Minibinder variants against a bacterial kinase

The binder covers a mostly helical surface of a bacterial kinase, where nonpolar side chains lie among charged and polar ones. All structures and outcomes here are computed from models of the interface, not measured.

Target: MEAILFIGLPASGKSSFYKERFFNTHLRISLDLLKTRNRERQILNACLATDQRVVIDNTSPTRQQRGTLIEAIRAARVRYQIVGYYFQSQVNDCLRRNLERAERVPDVAIYSAAKQLELPTWEEGFDQLFYVRMHEGKFVVEEWRDEI

Starting binder: NPQKSLPDSKEFGEAQLKTLNREYVDMLRAAKADGDPAGYEELKQLHRDILIDFQGMTEAQADAMVAEVEAEANQ

Structure prediction before any mutation:
Amino acid sequence: MEAILFIGLPASGKSSFYKERFFNTHLRISLDLLKTRNRERQILNACLATDQRVVIDNTSPTRQQRGTLIEAIRAARVRYQIVGYYFQSQVNDCLRRNLERAERVPDVAIYSAAKQLELPTWEEGFDQLFYVRMHEGKFVVEEWRDEI
Amino acid sequence: NPQKSLPDSKEFGEAQLKTLNREYVDMLRAAKADGDPAGYEELKQLHRDILIDFQGMTEAQADAMVAEVEAEANQ
């Protein structure tokens, strides 16, 4: 089983990447659609109880918030591969994309997330970790490498 | 920190600043109307931090801008 966590600012490409890569294979758990953390957790638990492949598409920018989700996934009855995708989160690029989105968020939401956003680490419990960037409307995906 | 960046150009930075300040006028008015003084002060602090971190302001420039936005919010 596979559980995918998206990590990145609003307008960093998360929803488009889901549609391109996971739409036909993974259920999407979106906090924007569910509105509350309680509903997110209930739907996640139902997916885990039914052995579903899932993508968690939310704005959990901190390691602590991600740790709560990872703990829940590790408590599942079957073993899950926990895969992280960190989306390149340059504030100015996200602000530009946000202007062009049909469902625009306030710019403060982007700045607030940027202040909180912590880069993923292997110590969080990811089995795989990827870096995603957009180049000329295409996704470029590479294996996560700690910068030295 | 890859999340922290300065504006690419003066034109873009001015547009971002205008948008940010408009959002803060609205949020300060809402916090005042809700009777939430702790939230109101937290908004001012966050505004200040964003101006320094993402708009390249000095502390003095950020303080002046926060005061200007607050004055507008109380009109």
């Amino acid at each position: 089983m596979e559980a995918i966590l998206f990590i990145g600012l609003p307008a960093s490409g998360k929803s488009s990447f889901y549609k391109e890569r996971f739409f036909n294979t993974h259920l999407r758990i979106s906090l924007d659609l569910l509105k509350t953390r309680n509903r997110e957790r209930q739907i996640l638990n139902a997916c885990l109880a039914t052995d579903q492949r899932v993508v968690i598409d939310n704005t959990s920018p901190t390691r602590q918030q991600r740790g709560t989700l990872i703990e829940a996934i590790r408590a599942a009855r079957v073993r899950y591969q926990i895969v992280g995708y960190y989306f390149q989160s340059q504030v100015n690029d996200c602000l530009r994309r946000n202007l062009e989105r049909a469902e625009r968020v306030p710019d403060v939401a982007i700045y607030s997330a940027a202040k909180q956003l912590e880069l993923p680490t292997w110590e969080e419990g990811f089995d795989q970790l990827f870096y995603v960037r957009m180049h000329e409307g295409k996704f470029v995906v590479e294996e996560w490498r700690d910068e030295i | 920190n890859p999340q922290k960046s300065l504006p690419d150009s003066k034109e873009f930075g001015e547009a971002q600043l205008k948008t940010l300040n408009r959002e803060y006028v609205d949020m300060l008015r809402a916090a005042k109307a809700d009777g939430d003084p702790a939230g109101y002060e937290e908004l001012k602090q966050l505004h200040r931090d964003i101006l320094i971190d993402f708009q390249g302001m000095t502390e003095a420039q950020a303080d002046a801008m926060v005061a200007e936005v607050e004055a507008e919010a109380n009109q």

Each mutant is made from the baseline, the best design so far, and compared with it. Binder positions run to 75, and all higher numbers belong to the target.

1. Gain, loss or no change from D8T? Prediction: Loss. In the binder's opening loop, D8 forms a salt bridge with target R96. Neutral threonine cannot supply that charge, which may be why the mutant finds no reliable placement.

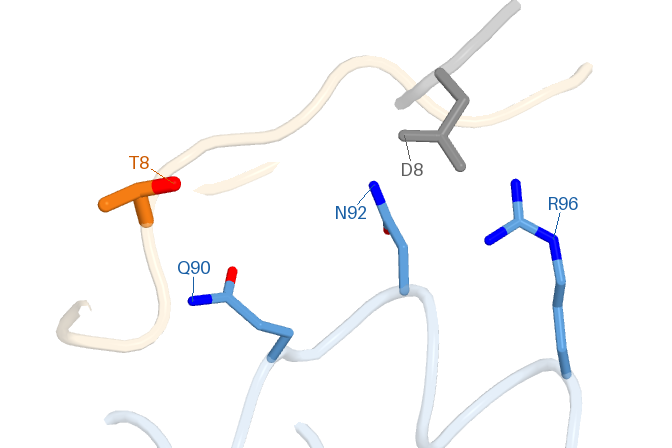
D8T overlaid on the baseline pose, with the old side chain gray, the new one orange and target Q90, N92 and R96 blue. In every panel, a dashed line is a polar contact in that particular model; some don't hold up in repeat predictions, and the text doesn't count them.

2. Would you expect D49P to help this binder engage the target? Prediction: No, it should hinder engagement. D49, in helix 2, only grazes target K115, yet the pose becomes uncertain. Proline lacks a backbone hydrogen-bond donor and probably disturbs the helix.

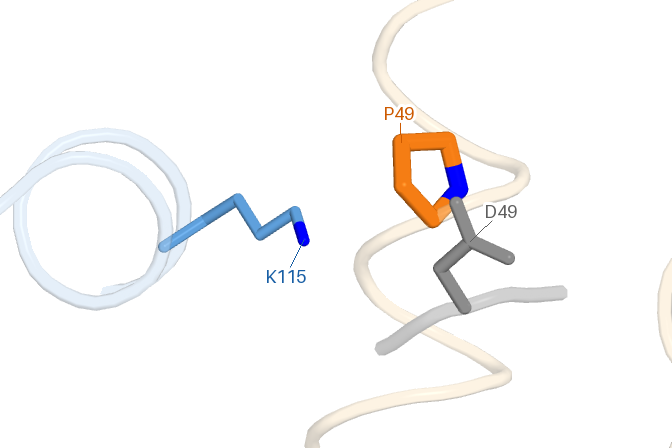
D49P beside target K115.

3. How do L20M and M27Y affect recognition of the target? Prediction: Recognition suffers. In helix 1, L20 rests against target Y111 and M27 against target V108. Flexible methionine and bulky tyrosine may fit these spots less well, but no dependable pose emerges to show how.

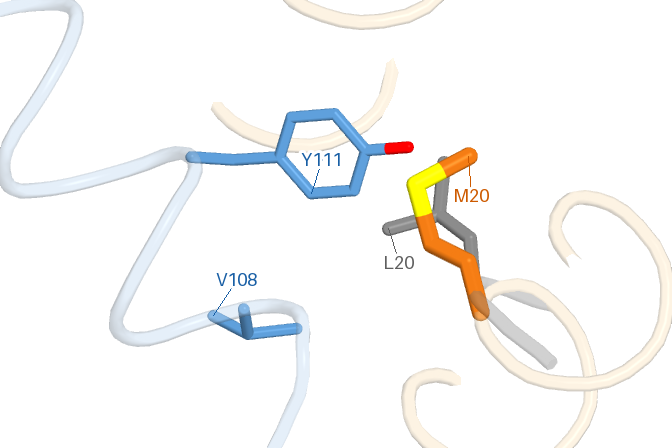
L20M overlaid on the baseline pose, near target V108 and Y111.

4. Is the mutant with P7S and Q16W worse at binding than the baseline? Prediction: Yes, it is worse. Loop residue P7 just brushes target N92, while Q16 in helix 1 hydrogen-bonds to N92 and lies against L95. The mutant's placement is unclear; tryptophan may be too large, or serine may loosen the loop.

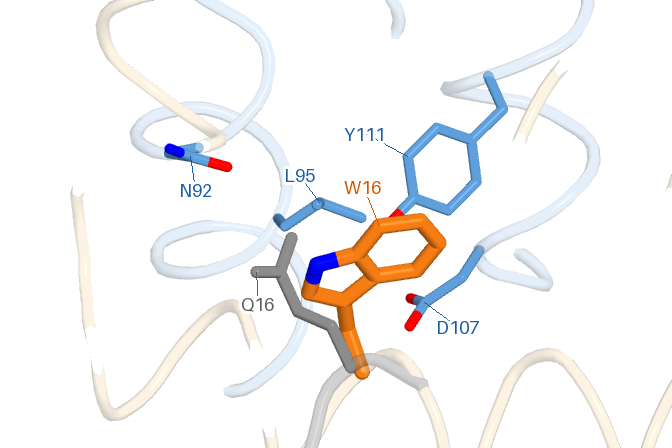
Q16W overlaid on the baseline pose, among target N92, L95, D107 and Y111.

5. Gain, loss or no change from P2Q? Prediction: Loss. P2, in the opening loop, skims target Y86, S89, Q90 and L119. Such light contacts do not explain why glutamine leaves the binder without a convincing pose.

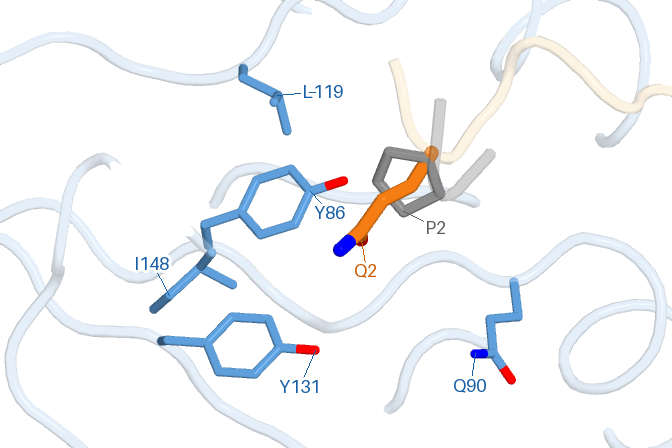
P2Q with target Y86, Q90, L119, Y131 and I148.

6. Would you expect L46Y and I50K to help engagement? Prediction: No, they should hinder it. In helix 2, L46 leans on target K115 and I50 on target Y111. The edits bring bulk and charge to nonpolar contacts, and either could account for the unresolved pose.

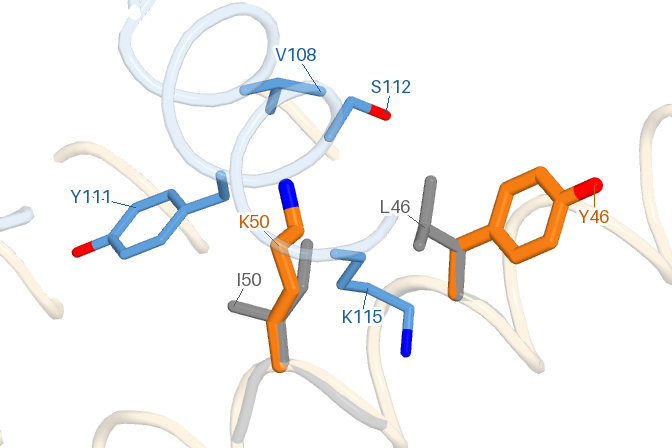
L46Y and I50K overlaid on the baseline pose, with target V108, Y111, S112 and K115.

7. Could you help me understand how E23N and D49Q affect recognition? Prediction: Recognition suffers. E23 in helix 1 sits against target P106, D107 and V108, hydrogen-bonding to the D107 and V108 backbone despite D107's like charge. Shorter, neutral asparagine may not reach. D49Q also removes a charge near target K115, so the uncertain pose cannot be traced to either edit alone.

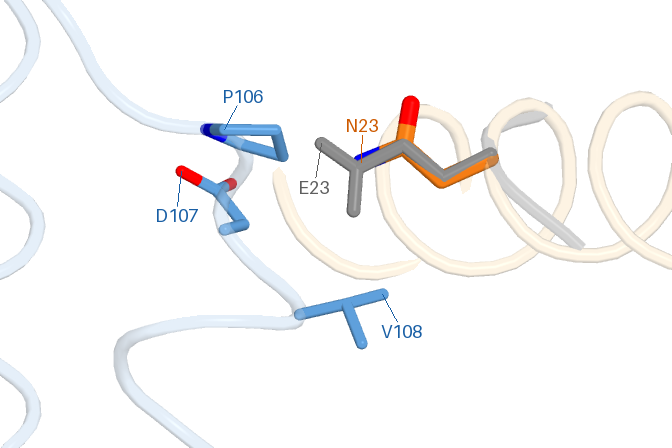
E23N overlaid on the baseline pose, beside target P106, D107 and V108.

8. Is the Q55I mutant worse at binding than the baseline? Prediction: No, it is better. At this helix 2 position, polar glutamine and nonpolar isoleucine both make only glancing contact with target Y111, which leaves the gain unexplained. Q55I enters the baseline.

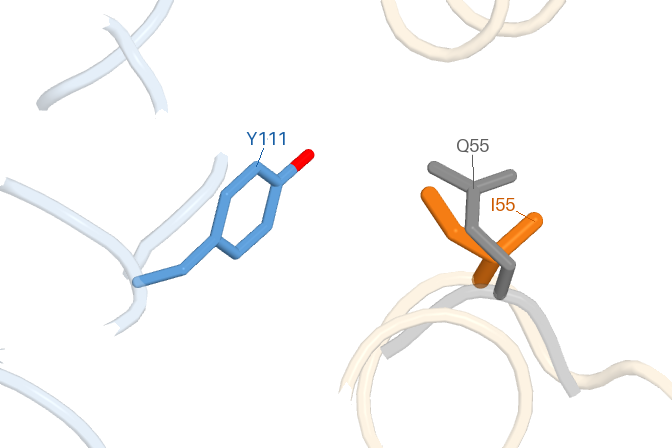
Q55I beside target Y111.

9. Gain, loss or no change from Q16R with D49E? Prediction: A large gain. R16 keeps the hydrogen bond to target N92, but gives up the baseline's hydrogen bond to Y111 and its packing against L95. E49, like D49 in this baseline, lies against target K115 and forms a salt bridge. Longer side chains may help, but the contacts show no clear cause. Both edits are carried forward.

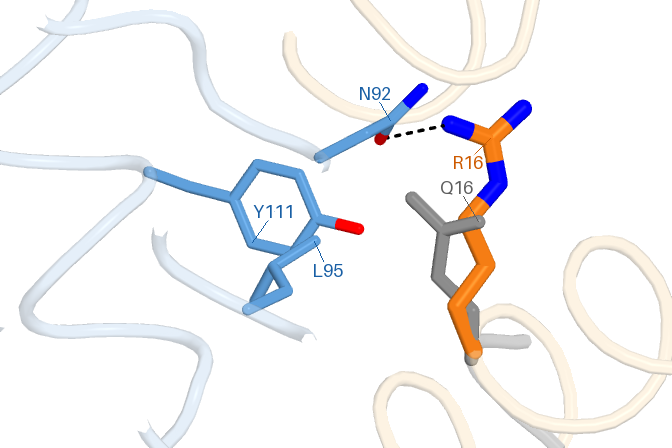
Q16R with target N92, L95 and Y111.

10. Would you expect L20V to help the binder engage? Prediction: No, it should hinder engagement severely. Valine is shorter than leucine and less suited to a helix. It probably covers target Y111 poorly, and the complex can no longer be modelled with confidence.

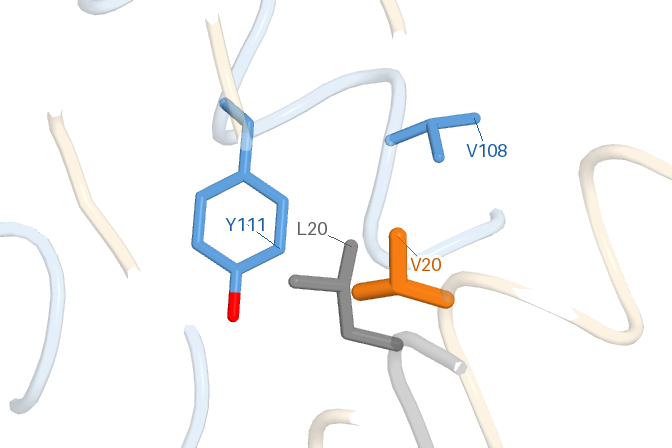
L20V near target V108 and Y111.

11. What does I55Q do to recognition? Prediction: Recognition improves. The restored glutamine hydrogen-bonds to target Y111, which isoleucine only brushes. Binder R16 trades its bond to target N92 for packing against L95 and L99 and a salt bridge with D107, while binder E23 stops packing against V108. The preference at position 55 thus seems to depend on the surrounding sequence. Q55 returns to the baseline.

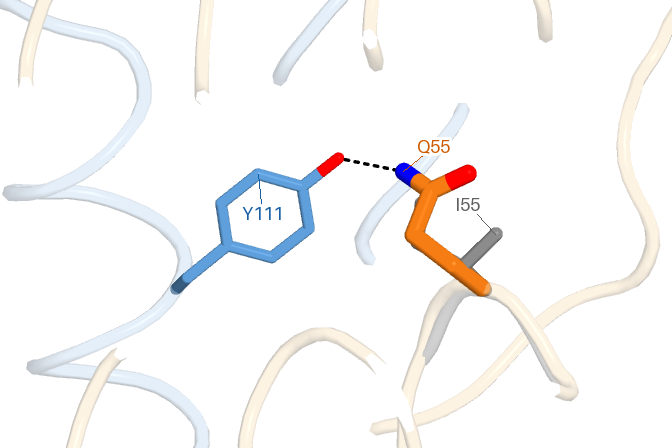
I55Q beside target Y111.

12. Does the R16Y mutant bind worse than the baseline? Prediction: Yes, far worse. Arginine lays its long side chain against target L95 and L99 and pairs its charge with D107. Tyrosine's rigid, neutral ring probably cannot do both jobs, and no trustworthy pose results.

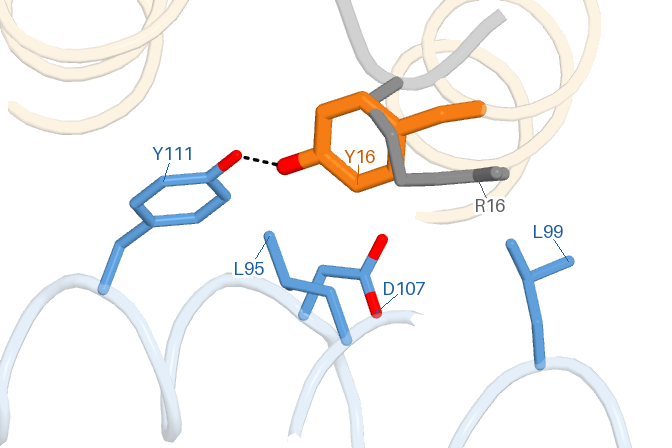
R16Y among target L95, L99, D107 and Y111.

13. Gain, loss or no change from P7N? Prediction: Essentially no change. Proline hardly meets target N92 and asparagine makes no lasting contact, so this loop side chain appears to contribute little. The baseline keeps P7.

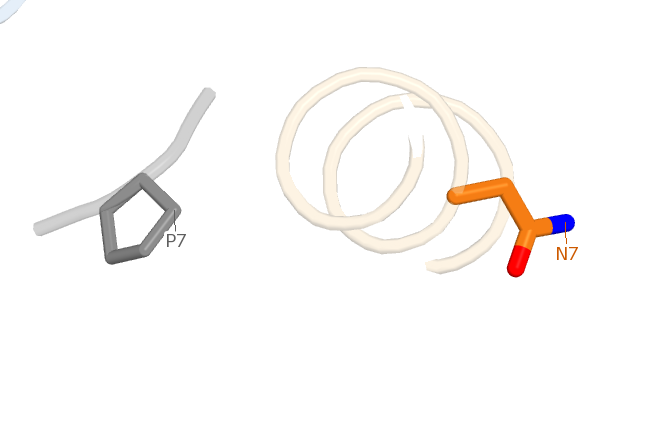
P7N with the old binder overlaid on the new pose and no target residue close enough to draw.

14. Would you expect L46R to help engagement? Prediction: No, it should hinder it greatly. Leucine rests against target K115, whereas arginine finds no consistent partner, perhaps because the positive charges repel. Binder E23 regains its packing against target V108, evidently without compensating.

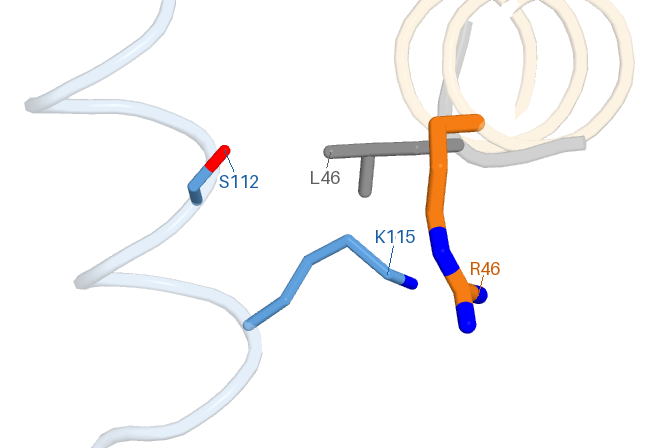
L46R near target S112 and K115.

15. I wonder how F12I affects recognition of the target? Prediction: Recognition suffers badly. F12 in helix 1 spans target N92, L95 and R96, while isoleucine meets Y111 instead as the binder shifts. Binder Q3 and K4 pick up target Y131 and W144, but binder R16 loses L99 and its D107 salt bridge, and binder T19 also leaves D107. The broad ring probably helps position the helix.

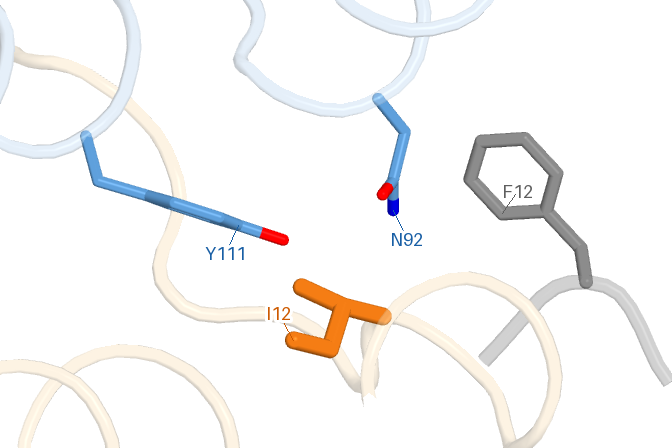
F12I with target N92 and Y111, the old binder overlaid on the new pose.

16. Is the F54V mutant worse at binding than the baseline? Prediction: Yes, much worse. F54 in helix 2 nestles among target V91, Y111, A114 and K115. Valine misses A114, and binder L46 loses K115. New packing of binder L20 against V108 and binder Q55 against Y111 seems a poor substitute for the ring's bulk.

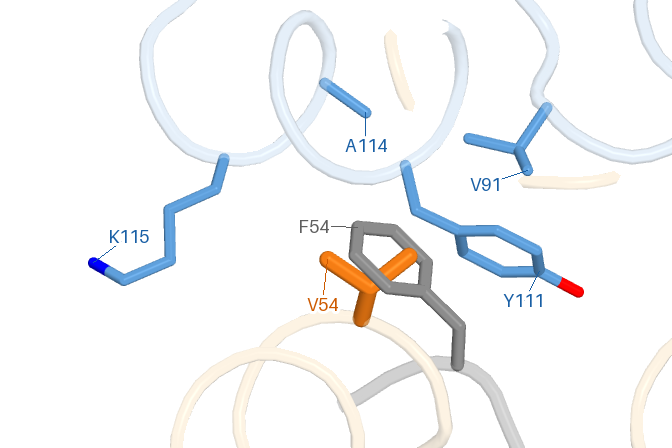
F54V among target V91, Y111, A114 and K115.

17. Gain, loss or no change from Q3K with E49D? Prediction: A large loss. Loop residue Q3 lies against target L117, while lysine holds no stable contact. D49 retains both the packing and the salt bridge with target K115. The lost loop contact or the shorter acid could be responsible.

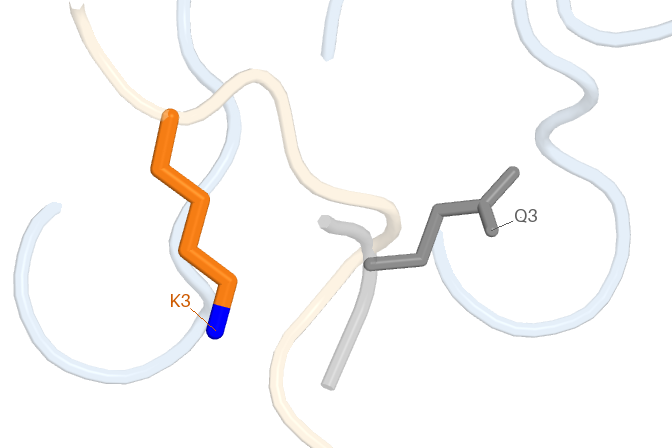
Q3K with the old binder overlaid on the new pose and no target residue within drawing range.

18. Would you expect P2V and Q3K to help the binder engage? Prediction: Yes, they should help. V2 exchanges proline's contact with target L119 for A114 and L117, and position 3 moves from L117 to K115. Binder S5 gains target V91, although binder Q55 loses its hydrogen bond to Y111. The loop seems to settle better onto nonpolar surface, but neither edit can take sole credit. Both join the baseline.

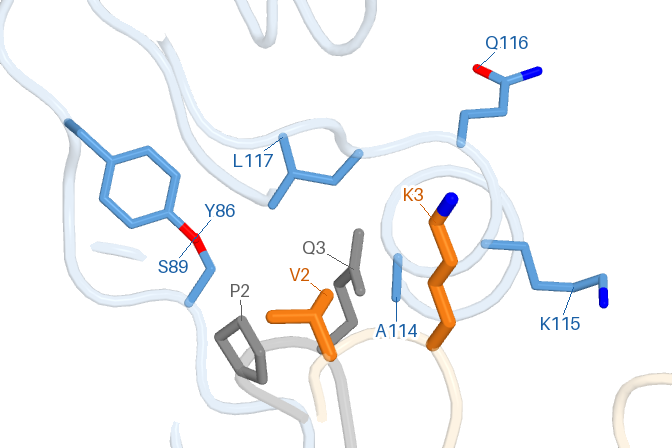
P2V and Q3K near target A114, K115, Q116 and L117, the old binder overlaid on the new pose.

19. How does recognition respond to T19K and I50M? Prediction: It suffers greatly. T19 in helix 1 touches target D107, and I50 sits against target Y111. Lysine might in principle pair with D107, and methionine is still nonpolar, yet the mutant has no well-defined pose. Either longer side chain may fit poorly.

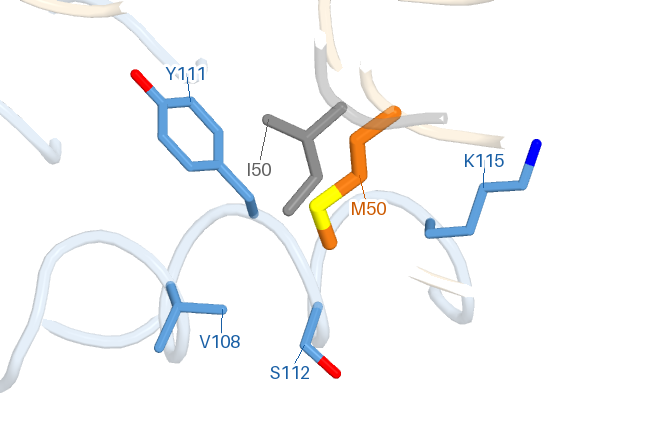
I50M with target V108, Y111, S112 and K115.

The best design overall is mutant 18, which differs from the start by P2V, Q3K, Q16R and D49E. It is predicted to bind far better than the start, with a confidently modelled interface.

Final binder: NVKKSLPDSKEFGEARLKTLNREYVDMLRAAKADGDPAGYEELKQLHREILIDFQGMTEAQADAMVAEVEAEANQ

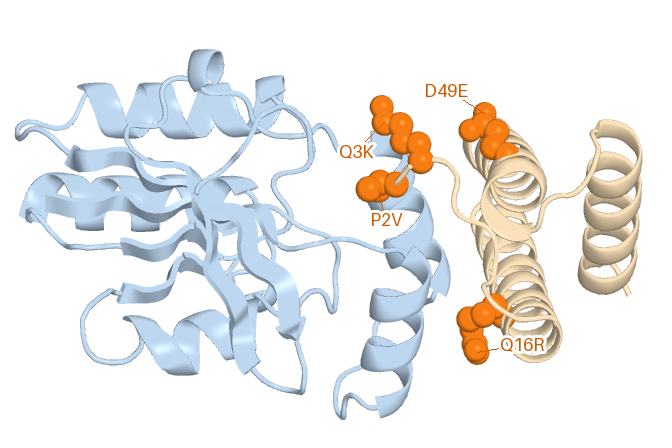
The final complex, with the target pale blue, the binder pale orange and side chains that differ from the start as orange spheres.

The predictions favor a nonpolar core with large aromatic rings: binder F12 against target N92, L95 and R96, and binder F54 among target V91, Y111, A114 and K115. Binder L20 and I50 add aliphatic cover for Y111, while binder Y24 and M27 cover V108.

Around that core, they favor complementary charges. Binder D8 pairs with target R96, and binder R16 reaches past L95 and L99 to D107. Target K115 is met by the binder's nonpolar L46 and acidic E49 and D53. Binder E23 hydrogen-bonds to the target backbone at D107 and V108, and the opening loop does best with V2 and K3 together. Position 7 tolerates asparagine, and the choice at 55 depends on context.

The predictions argue against shrinking binder F12, L20 or F54, removing the charge at 8, or placing an aromatic ring at 16, arginine at 46 or proline at 49.